The starting design was an antibody Fv directed at a Fido domain-containing protein from Halobacteria. Its structures and all the outcomes below were computed by a prediction model, and binding was never measured.

Target: MSGDIVYPSVGLVIDLHEQVVAEGDVTEPGVRSKNAVESALQYISEGFFGEVPETIHEKAVHLMRLLVAEHPFVDGNKRTALRTVVVFYMLNDYTFEYGDEVRALLHRFATTQADIDIETAVIYFRACTRRNR

Starting design, numbered sequentially along each chain: VH: QVQLVQSGAEVKKPGSSVKVSCKASGGTFSSRYISWVRQAPGQGLEYLGEVKPSRNFANYNKKFKGRVTITADKSTSTAYMELSSLRSEDTAVYYCARSGGRSKGDGGAFDYWGQGTMVTVSS VL: DVVMTQSPLSLPVTLGQPASISCRSSQSLRPSSSSRSLNWFQQRPGQSPRRLIYKISNLDSGVPDRFSGSGSGTDFTLKISRVEAEDVGVYYCMQTSPYLATFGQGTKLEIK

Co-folded model of the target and the binder:
């Protein structure tokens, strides 16, 4: 039971994006690539090339990274990615209690093509999560 | 014994499309990714994209800008790659290759390859 | 995108002597939690590529133990301890990352 991870649907991610747009004064709506959303969800659940993130924290870091870096939406990609990760943890009985460091991480995912130290991000996410009772 | 058998050579005119098939046998089809790689004459290898047949879900190298479509038919254990708006620089041998669908650890990429399909684009 | 750079591009070797092929990546290929992996392929003249090594150093079934892979970070090496006539061909390194596999330019191994 605890080994069965629940993943957000493509539709849920798009709904979260619509919420981000509704909350922003100048956030432009629109899906640039639904396939980018599908691919990110597929990678964390099934992997590519015989490789898949194993732990929920690894999956969450890669989900955030891909939703930011692949720009599936016209605007609001960082906010949508953060909310999607919050919901991903919640669907699996975790609470994600992030600090200010998450903003810097989102910025690095958005602005650099250089390899990010994924291990450090995973350690941060693990430290920021608590299992719910 | 895993085996990937591809369709035969094609000669095409610029602006047309080509669809290459890759039939898998001797192993699990639906849970394994089938990838496509091409090789222009005298040149190296270039990845095009892949499909997971169980979901008929494909990913593409962005370089091809929507010209490539990769699909699978579980009932025939066959993957397909279609390349549209052909140009002379698309002349190449096109290979399919299998990747493991297992979790982290074993499997790895491109453990079995098809025999290749020569596609010649000439006016 | 991760760029893979091989050296040398042409490798003439005397039969029975060792050979070494270098592959360098533009970004680190760390194995931990990473989706990135480094593989080596051999393409004999007129044939399809054949995987020799996966995940840096794991030898595929049926590949002679005179082949070995090593490296970490951005620098990787394929070694052949004693080159045989059947080793003639082009050798490619390849990395995988989410959505993309990229190959080195190839190293043509010839018996001189």
């Amino acid at each position: 039971m605890s080994g069965d991870i629940v993943y957000p649907s493509v539709g849920l991610v798009i709904d979260l994006h619509e919420q981000v747009v509704a909350e922003g004064d100048v956030t432009e709506p629109g899906v640039r690539s639904k396939n980018a959303v599908e691919s990110a969800l597929q990678y964390i659940s099934e992997g590519f090339f015989g490789e898949v993130p194993e732990t929920i924290h690894e999956k969450a870091v890669h989900l955030m990274r891909l939703l930011v870096a692949e720009h599936p939406f016209v605007d609001g990609n960082k906010r949508t990615a953060l909310r999607t990760v919050v919901v991903f943890y919640m669907l699996n009985d975790y609470t994600f209690e992030y600090g200010d460091e998450v903003r810097a991480l989102l910025h690095r995912f958005a602005t650099t093509q250089a390899d990010i130290d994924i291990e450090t991000a995973v350690i941060y996410f693990r430290a920021c999560t608590r299992r719910n009772r | 014994q895993v085996q990937l058998v591809q369709s035969g050579a094609e000669v095409k005119k610029p602006g047309s499309s080509v669809k290459v098939s890759c039939k898998a046998s001797g192993g699990t089809f639906s849970s394994r990714y089938i990838s496509w790689v091409r090789q222009a004459p005298g040149q190296g290898l270039e990845y095009l994209g892949e499909v997971k047949p169980s979901r008929n879900f494909a990913n593409y190298n962005k370089k091809f800008k929507g010209r490539v479509t990769i699909t699978a038919d579980k009932s025939t254990s066959t993957a397909y790659m279609e390349l549209s708006s052909l140009r002379s620089e698309d002349t190449a041998v096109y290979y399919c290759a299998r990747s493991g669908g297992r979790s982290k650890g074993d499997g790895g990429a491109f453990d079995y390859w098809g025999q290749g399909t020569m596609v010649t684009v000439s006016s | 995108d991760v760029v893979m750079t091989q050296s040398p591009l042409s490798l003439p070797v005397t039969l029975g002597q060792p050979a070494s092929i270098s592959c360098r990546s533009s970004q680190s290929l760390r194995p931990s939690s990473s989706s990135r992996s480094l593989n080596w392929f051999q393409q004999r003249p007129g044939q399809s590529p054949r995987r020799l090594i996966y995940k840096i150093s794991n030898l595929d079934s049926g590949v002679p133990d005179r082949f070995s892979g090593s490296g970490s970070g951005t620098d990787f090496t394929l070694k052949i301890s004693r080159v045989e006539a059947e080793d003639v061909g082009v050798y490619y390194c390849m990395q995988t990352s989410p959505y993309l596999a990229t190959f080195g330019q190839g190293t043509k191994l010839e018996i001189k």

The Fv sat over the target's Gly47–Glu51 loop and the preceding helix. Residues from both antibody chains surrounded target Phe48 and Phe49. Along the helix, heavy-chain CDR-H2 met target Gln42 and Glu46, while the light chain met target Ser39 and Tyr43. Each mutant was made from the best design so far, called the baseline.

## Mutant 1: heavy-chain Y33Q

Heavy-chain Tyr33, in CDR-H1, hydrogen-bonded to the backbone of target Gly47 and rested against Phe48. The predicted call on Y33Q was better, and it became the baseline. Glutamine bonded to the target's Gly50 backbone instead, while heavy-chain Lys52 took over the contacts with target Gly47 and Phe48. The slimmer, flexible amide probably fitted the loop's exposed backbone better.

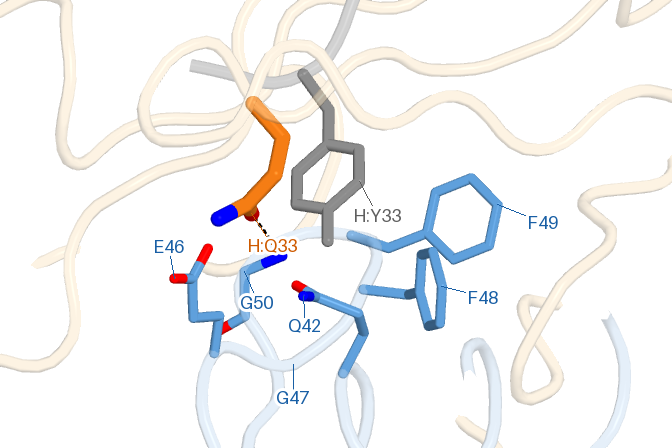
Heavy-chain Y33Q near target Gly47, Phe48 and Gly50, with the old side chain gray, the new one orange and target residues blue. Dashes in these pictures mark polar contacts in a single prediction; the text follows the consensus of the predictions, so the two can differ.

## Mutant 2: light-chain L100T

Light-chain Leu100, in CDR-L3, only grazed target Phe49. With L100T, the binder was predicted to grip about the same, so the baseline stayed. Threonine made equally faint contact, suggesting little reliance on this side chain. Elsewhere, heavy-chain Arg102 gained a salt bridge to target Glu54.

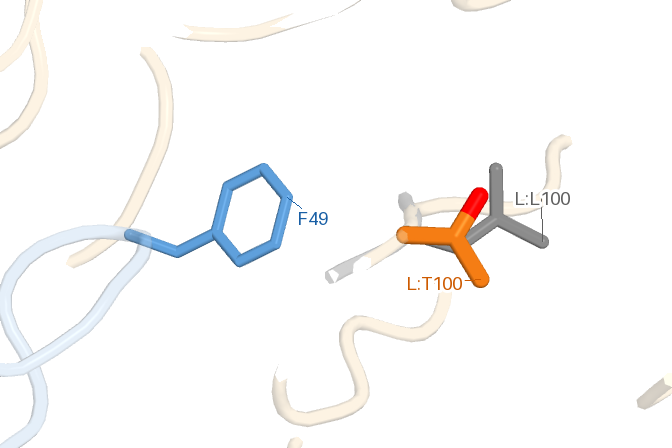
Light-chain L100T beside target Phe49.

## Mutant 3: light-chain Y99V

Light-chain Tyr99, in CDR-L3, bonded to the backbone of target Ser39 and Ala40 and lay against Ser39, Phe48, Leu66 and Glu70. Built from the baseline, Y99V was the weaker binder in the model and was dropped. Valine merely brushed target Ser39, Phe48 and Phe49, and CDR-H2 lost hydrogen bonds too. Valine probably lacked both the reach and the hydroxyl this site called for.

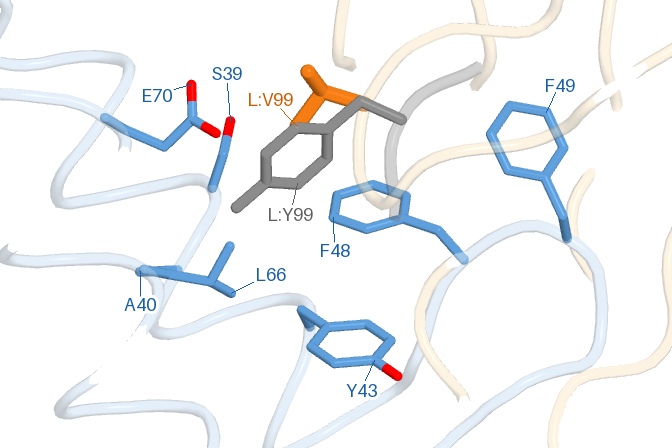
Light-chain Y99V among target Ser39, Ala40, Phe48, Leu66 and Glu70.

## Mutant 4: light-chain Y99T

Y99T replaced the same tyrosine, which spanned the target's helices and Phe48, with a small hydroxyl-bearing residue. The computed call was worse, and tyrosine stayed. The complex could not be modelled reliably, but a hydroxyl on so short a side chain apparently could not stand in for the long aromatic one.

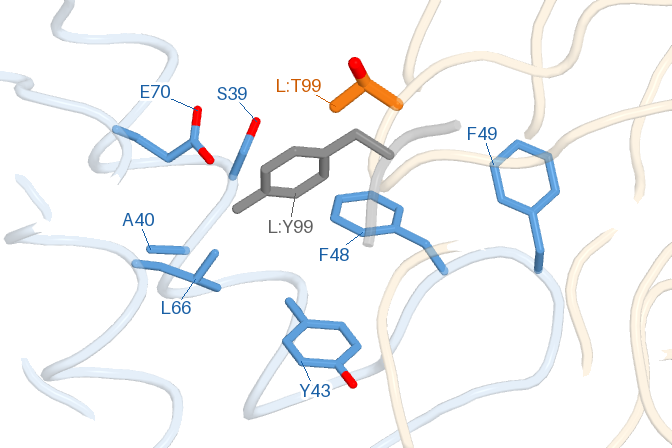
Light-chain Y99T with target Ser39, Ala40, Phe48 and Leu66.

## Mutant 5: heavy-chain F110T

Heavy-chain Phe110, in CDR-H3, pressed against target Phe49. With F110T, the predicted grip was far worse, and the change was discarded. No dependable placement on the target emerged. Losing the ring may have opened the hydrophobic enclosure around target Phe49.

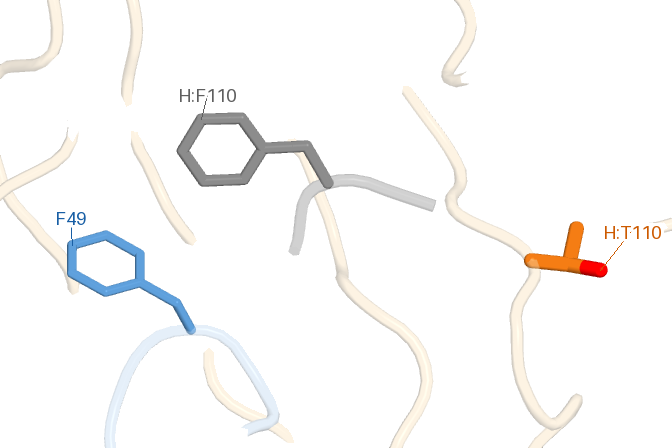
Heavy-chain F110T, superimposed on the earlier design's pose, beside target Phe49.

## Mutant 6: light-chain P31L

Light-chain Pro31, in CDR-L1, had no lasting contact with the target. The P31L mutant was modelled as neither stronger nor weaker than the baseline and was not kept. Leucine also stayed clear, which probably explains the tolerance, although light-chain Ser35 lost a hydrogen bond to target Arg65.

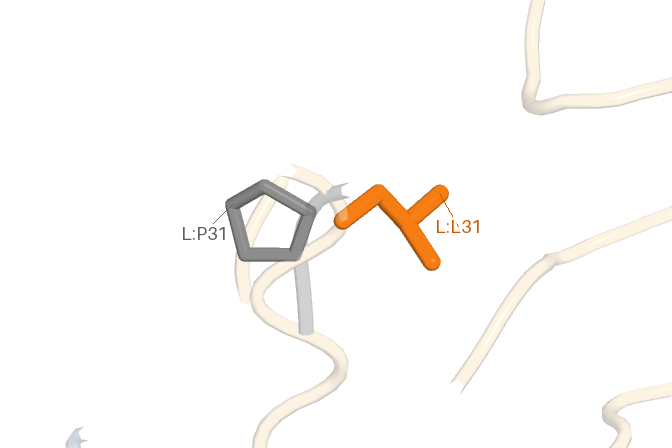
Light-chain P31L, with no target residue near enough to draw.

## Mutant 7: heavy-chain G108V

Heavy-chain Gly108, in CDR-H3, skimmed target Phe49 and Gly50. For G108V the predicted call was worse, so glycine remained. Valine added no real packing, while heavy-chain Glu50 lost its packing and backbone hydrogen bond with target Phe49. A branched side chain may have disturbed how the target loop was seated.

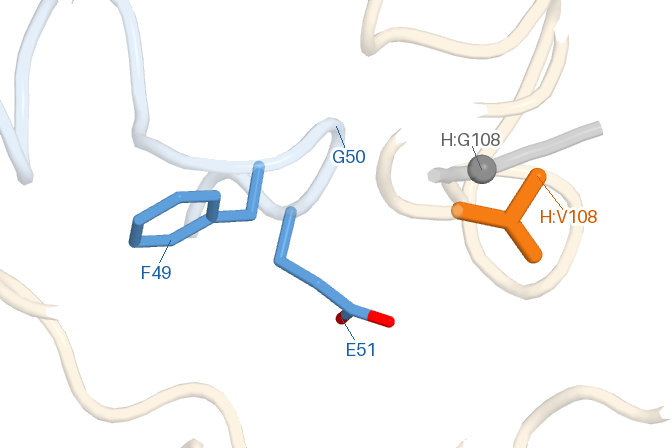
Heavy-chain G108V near target Phe49, Gly50 and Glu51.

## Mutant 8: heavy-chain G101Q

Heavy-chain Gly101, also in CDR-H3, just reached target Gly50. With G101Q, the expected grip was about the same, and the baseline held. Glutamine found no steady partner. Heavy-chain Glu50 again lost its contacts with target Phe49, while light-chain Ser35 gained packing against target Tyr43. The Glu50 loss alone may therefore not explain the previous result.

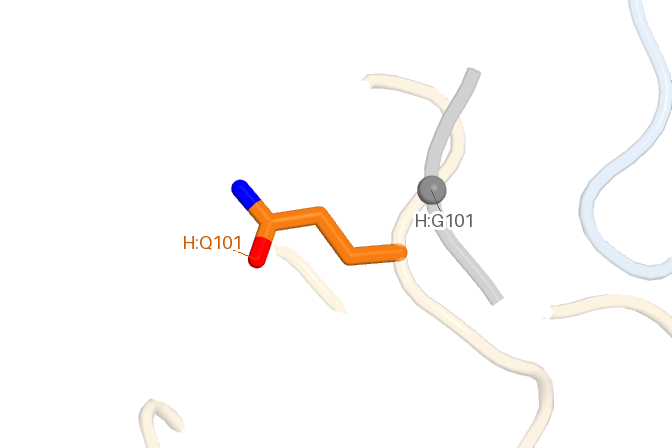
Heavy-chain G101Q, with no target residue within drawing range.

## Mutant 9: light-chain R30K

Light-chain Arg30, in CDR-L1, lightly touched target Asp115 and Asp117. The R30K mutant was computed to bind neither more nor less strongly and was set aside. Lysine still brushed target Asp115. It preserved the positive charge near this acidic patch, plausibly all that so loose a contact involved.

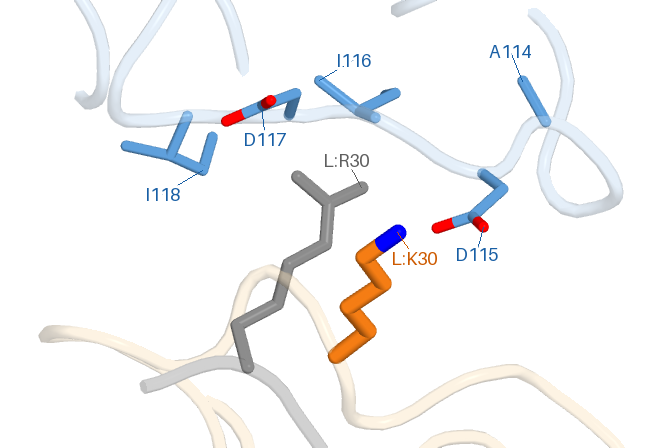
Light-chain R30K near target Asp115, Ile116 and Asp117.

## Mutant 10: light-chain P98Y

Light-chain Pro98, in CDR-L3, sat against target Tyr43. The model's call on P98Y was far worse, and proline stayed. The mutant's position on the target was too uncertain to assign contacts. Tyrosine may have been too bulky, or proline's rigidity may have been needed to position neighbouring light-chain Tyr99.

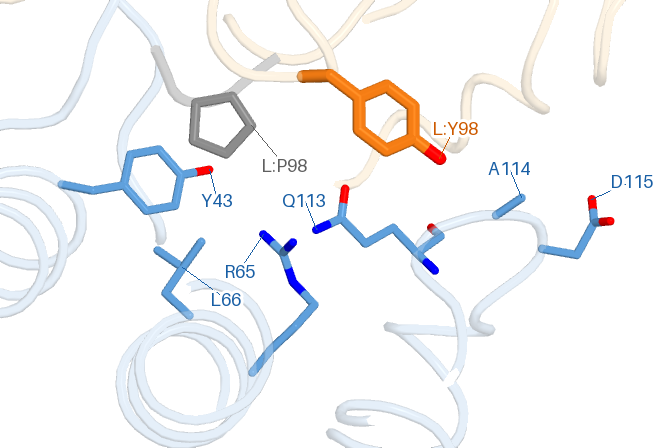
Light-chain P98Y, overlaid on the earlier design's pose, near target Tyr43, Arg65 and Leu66.

## Mutant 11: heavy-chain K52L

Heavy-chain Lys52, in CDR-H2, lay along target Gln42, Glu46 and Phe48 and bonded to the Gly47 backbone. With K52L, the binder was predicted to grip better, making Y33Q/K52L the baseline. Leucine packed only against target Glu46, but heavy-chain Gln33 picked up the bond to target Gly47, and heavy-chain Arg55 formed a salt bridge with target Glu46. Other hydrogen bonds disappeared, so the contacts explain the gain only partly. Leucine may have left Gln33 freer to engage the loop.

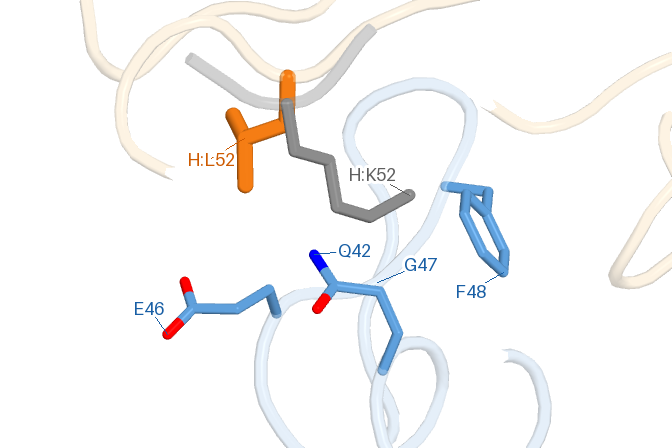
Heavy-chain K52L beside target Gln42, Glu46, Gly47 and Phe48.

## Mutant 12: heavy-chain Q33F

Heavy-chain Gln33 now bonded to the backbone of target Gly47 and Gly50 and leaned on Phe48. Made from this baseline, Q33F was by far the weaker predicted binder and was rejected. Phenylalanine packed against target Gly47 and Phe48 without those bonds, and heavy-chain Lys62 lost its salt bridge to target Glu70. Taken with the original tyrosine, this suggested that well-placed backbone hydrogen bonds mattered more here than aromatic packing.

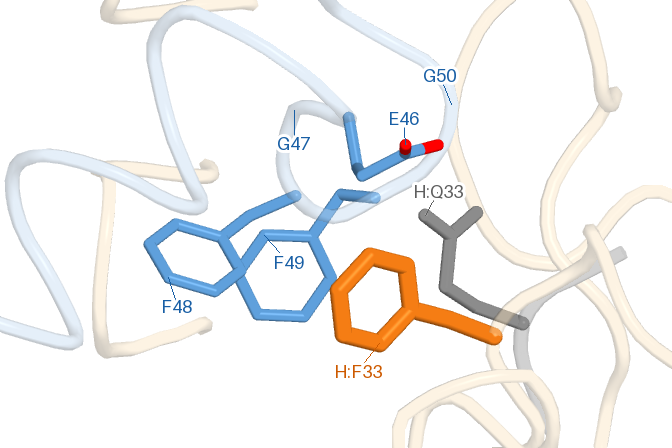
Heavy-chain Q33F near target Gly47, Phe48 and Gly50.

## Mutant 13: heavy-chain R55N

Heavy-chain Arg55, in CDR-H2, lay against target Glu46 in a salt bridge. The computed call on R55N was better, and Y33Q/K52L/R55N became the baseline. Asparagine hydrogen-bonded to target Gln42 instead. Surface salt bridges often yield little once desolvation and lost flexibility are paid for, so a short neutral side chain may have made the cheaper contact.

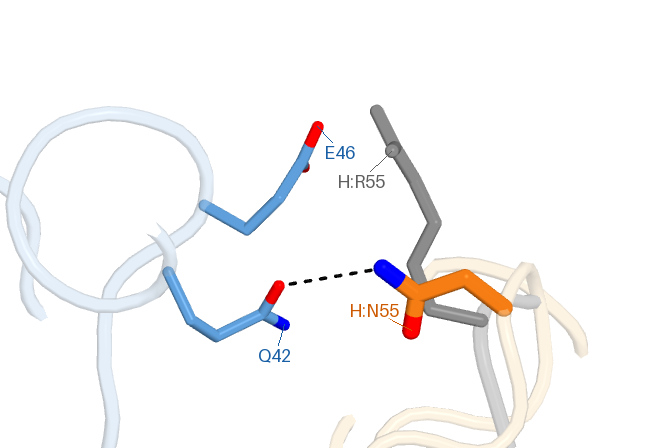
Heavy-chain R55N with target Gln42 and Glu46.

## Mutant 14: heavy-chain F57L

Heavy-chain Phe57, in CDR-H2, covered target Glu38, Ser39, Gln42 and Phe48. With F57L, the modelled grip was far worse, so phenylalanine was retained. Leucine reached only target Glu38 and Gln42, and heavy-chain Gln33 also lost its packing against target Phe48. The broad ring probably bridged helix and loop in a way leucine could not.

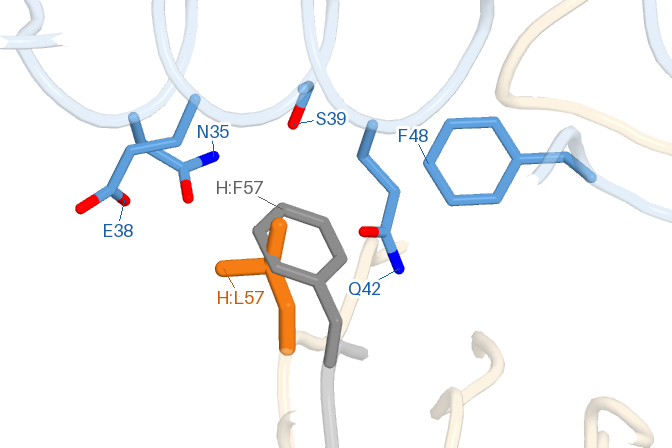
Heavy-chain F57L near target Glu38, Ser39, Gln42 and Phe48.

## Mutant 15: light-chain L100D

L100D put a negative charge where light-chain Leu100 grazed target Phe49. The mutant was predicted to be neither stronger nor weaker, leaving the baseline unchanged. Aspartate, like threonine earlier, hardly met target Phe49, consistent with a position at the margin of the interface.

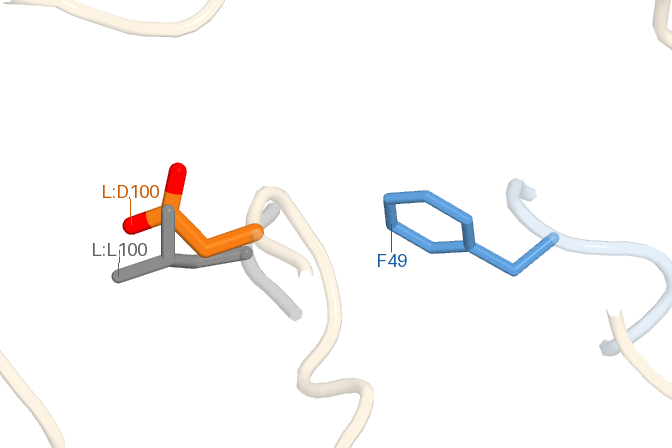
Light-chain L100D beside target Phe49.

## Mutant 16: heavy-chain R102N

Heavy-chain Arg102, in CDR-H3, formed a salt bridge with target Glu46 and bonded to its backbone. The predicted call on R102N was no difference, and arginine stayed. Asparagine gave up those bonds and only skirted target Gly50, Glu51, Val52 and Glu54. Once more, pairing a charge with target Glu46 seemed to contribute little.

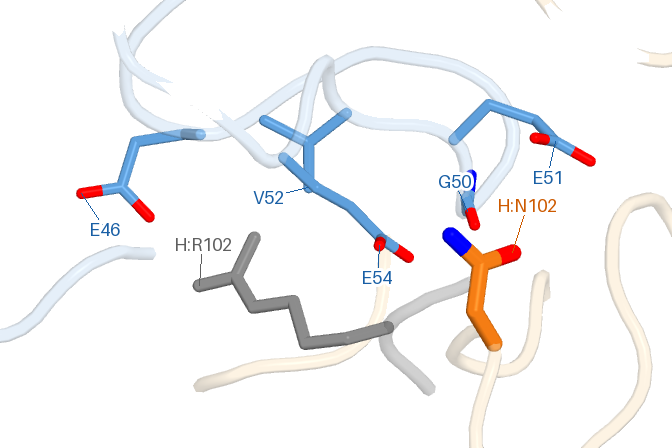
Heavy-chain R102N near target Glu46, Gly50, Glu51, Val52 and Glu54.

## The final design

The best design carried heavy-chain Y33Q/K52L/R55N with the light chain unchanged. It was predicted to bind far better than the start, through a confidently modelled interface.

Final design: VH: QVQLVQSGAEVKKPGSSVKVSCKASGGTFSSRQISWVRQAPGQGLEYLGEVLPSNNFANYNKKFKGRVTITADKSTSTAYMELSSLRSEDTAVYYCARSGGRSKGDGGAFDYWGQGTMVTVSS VL: DVVMTQSPLSLPVTLGQPASISCRSSQSLRPSSSSRSLNWFQQRPGQSPRRLIYKISNLDSGVPDRFSGSGSGTDFTLKISRVEAEDVGVYYCMQTSPYLATFGQGTKLEIK

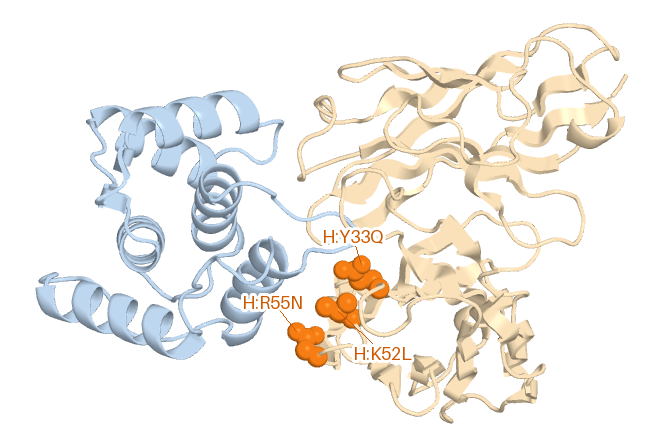
The whole final complex, with the target pale blue, the binder pale orange and side chains that differ from the start as orange spheres.

## What this target wants

The predictions favored enclosing target Phe48 and Phe49 while holding the adjacent helix. That meant aromatic rings at heavy-chain Phe57 and Phe110 and light-chain Tyr99, with compact light-chain Pro98 against target Tyr43 and glycine at heavy-chain 108. They also favored neutral heavy-chain residues along the loop and helix end: glutamine at 33 to bond to the backbone, leucine at 52 beside target Glu46, and asparagine at 55 to meet target Gln42.

The changes to avoid, by these predictions, were shrinking those aromatics, adding bulk at light-chain 98 or heavy-chain 108, and placing a ring at heavy-chain 33. Salt bridges to target Glu46 appeared dispensable, and the substitutions tried at light-chain 30, 31 and 100 and heavy-chain 101 and 102 left predicted binding about where it was.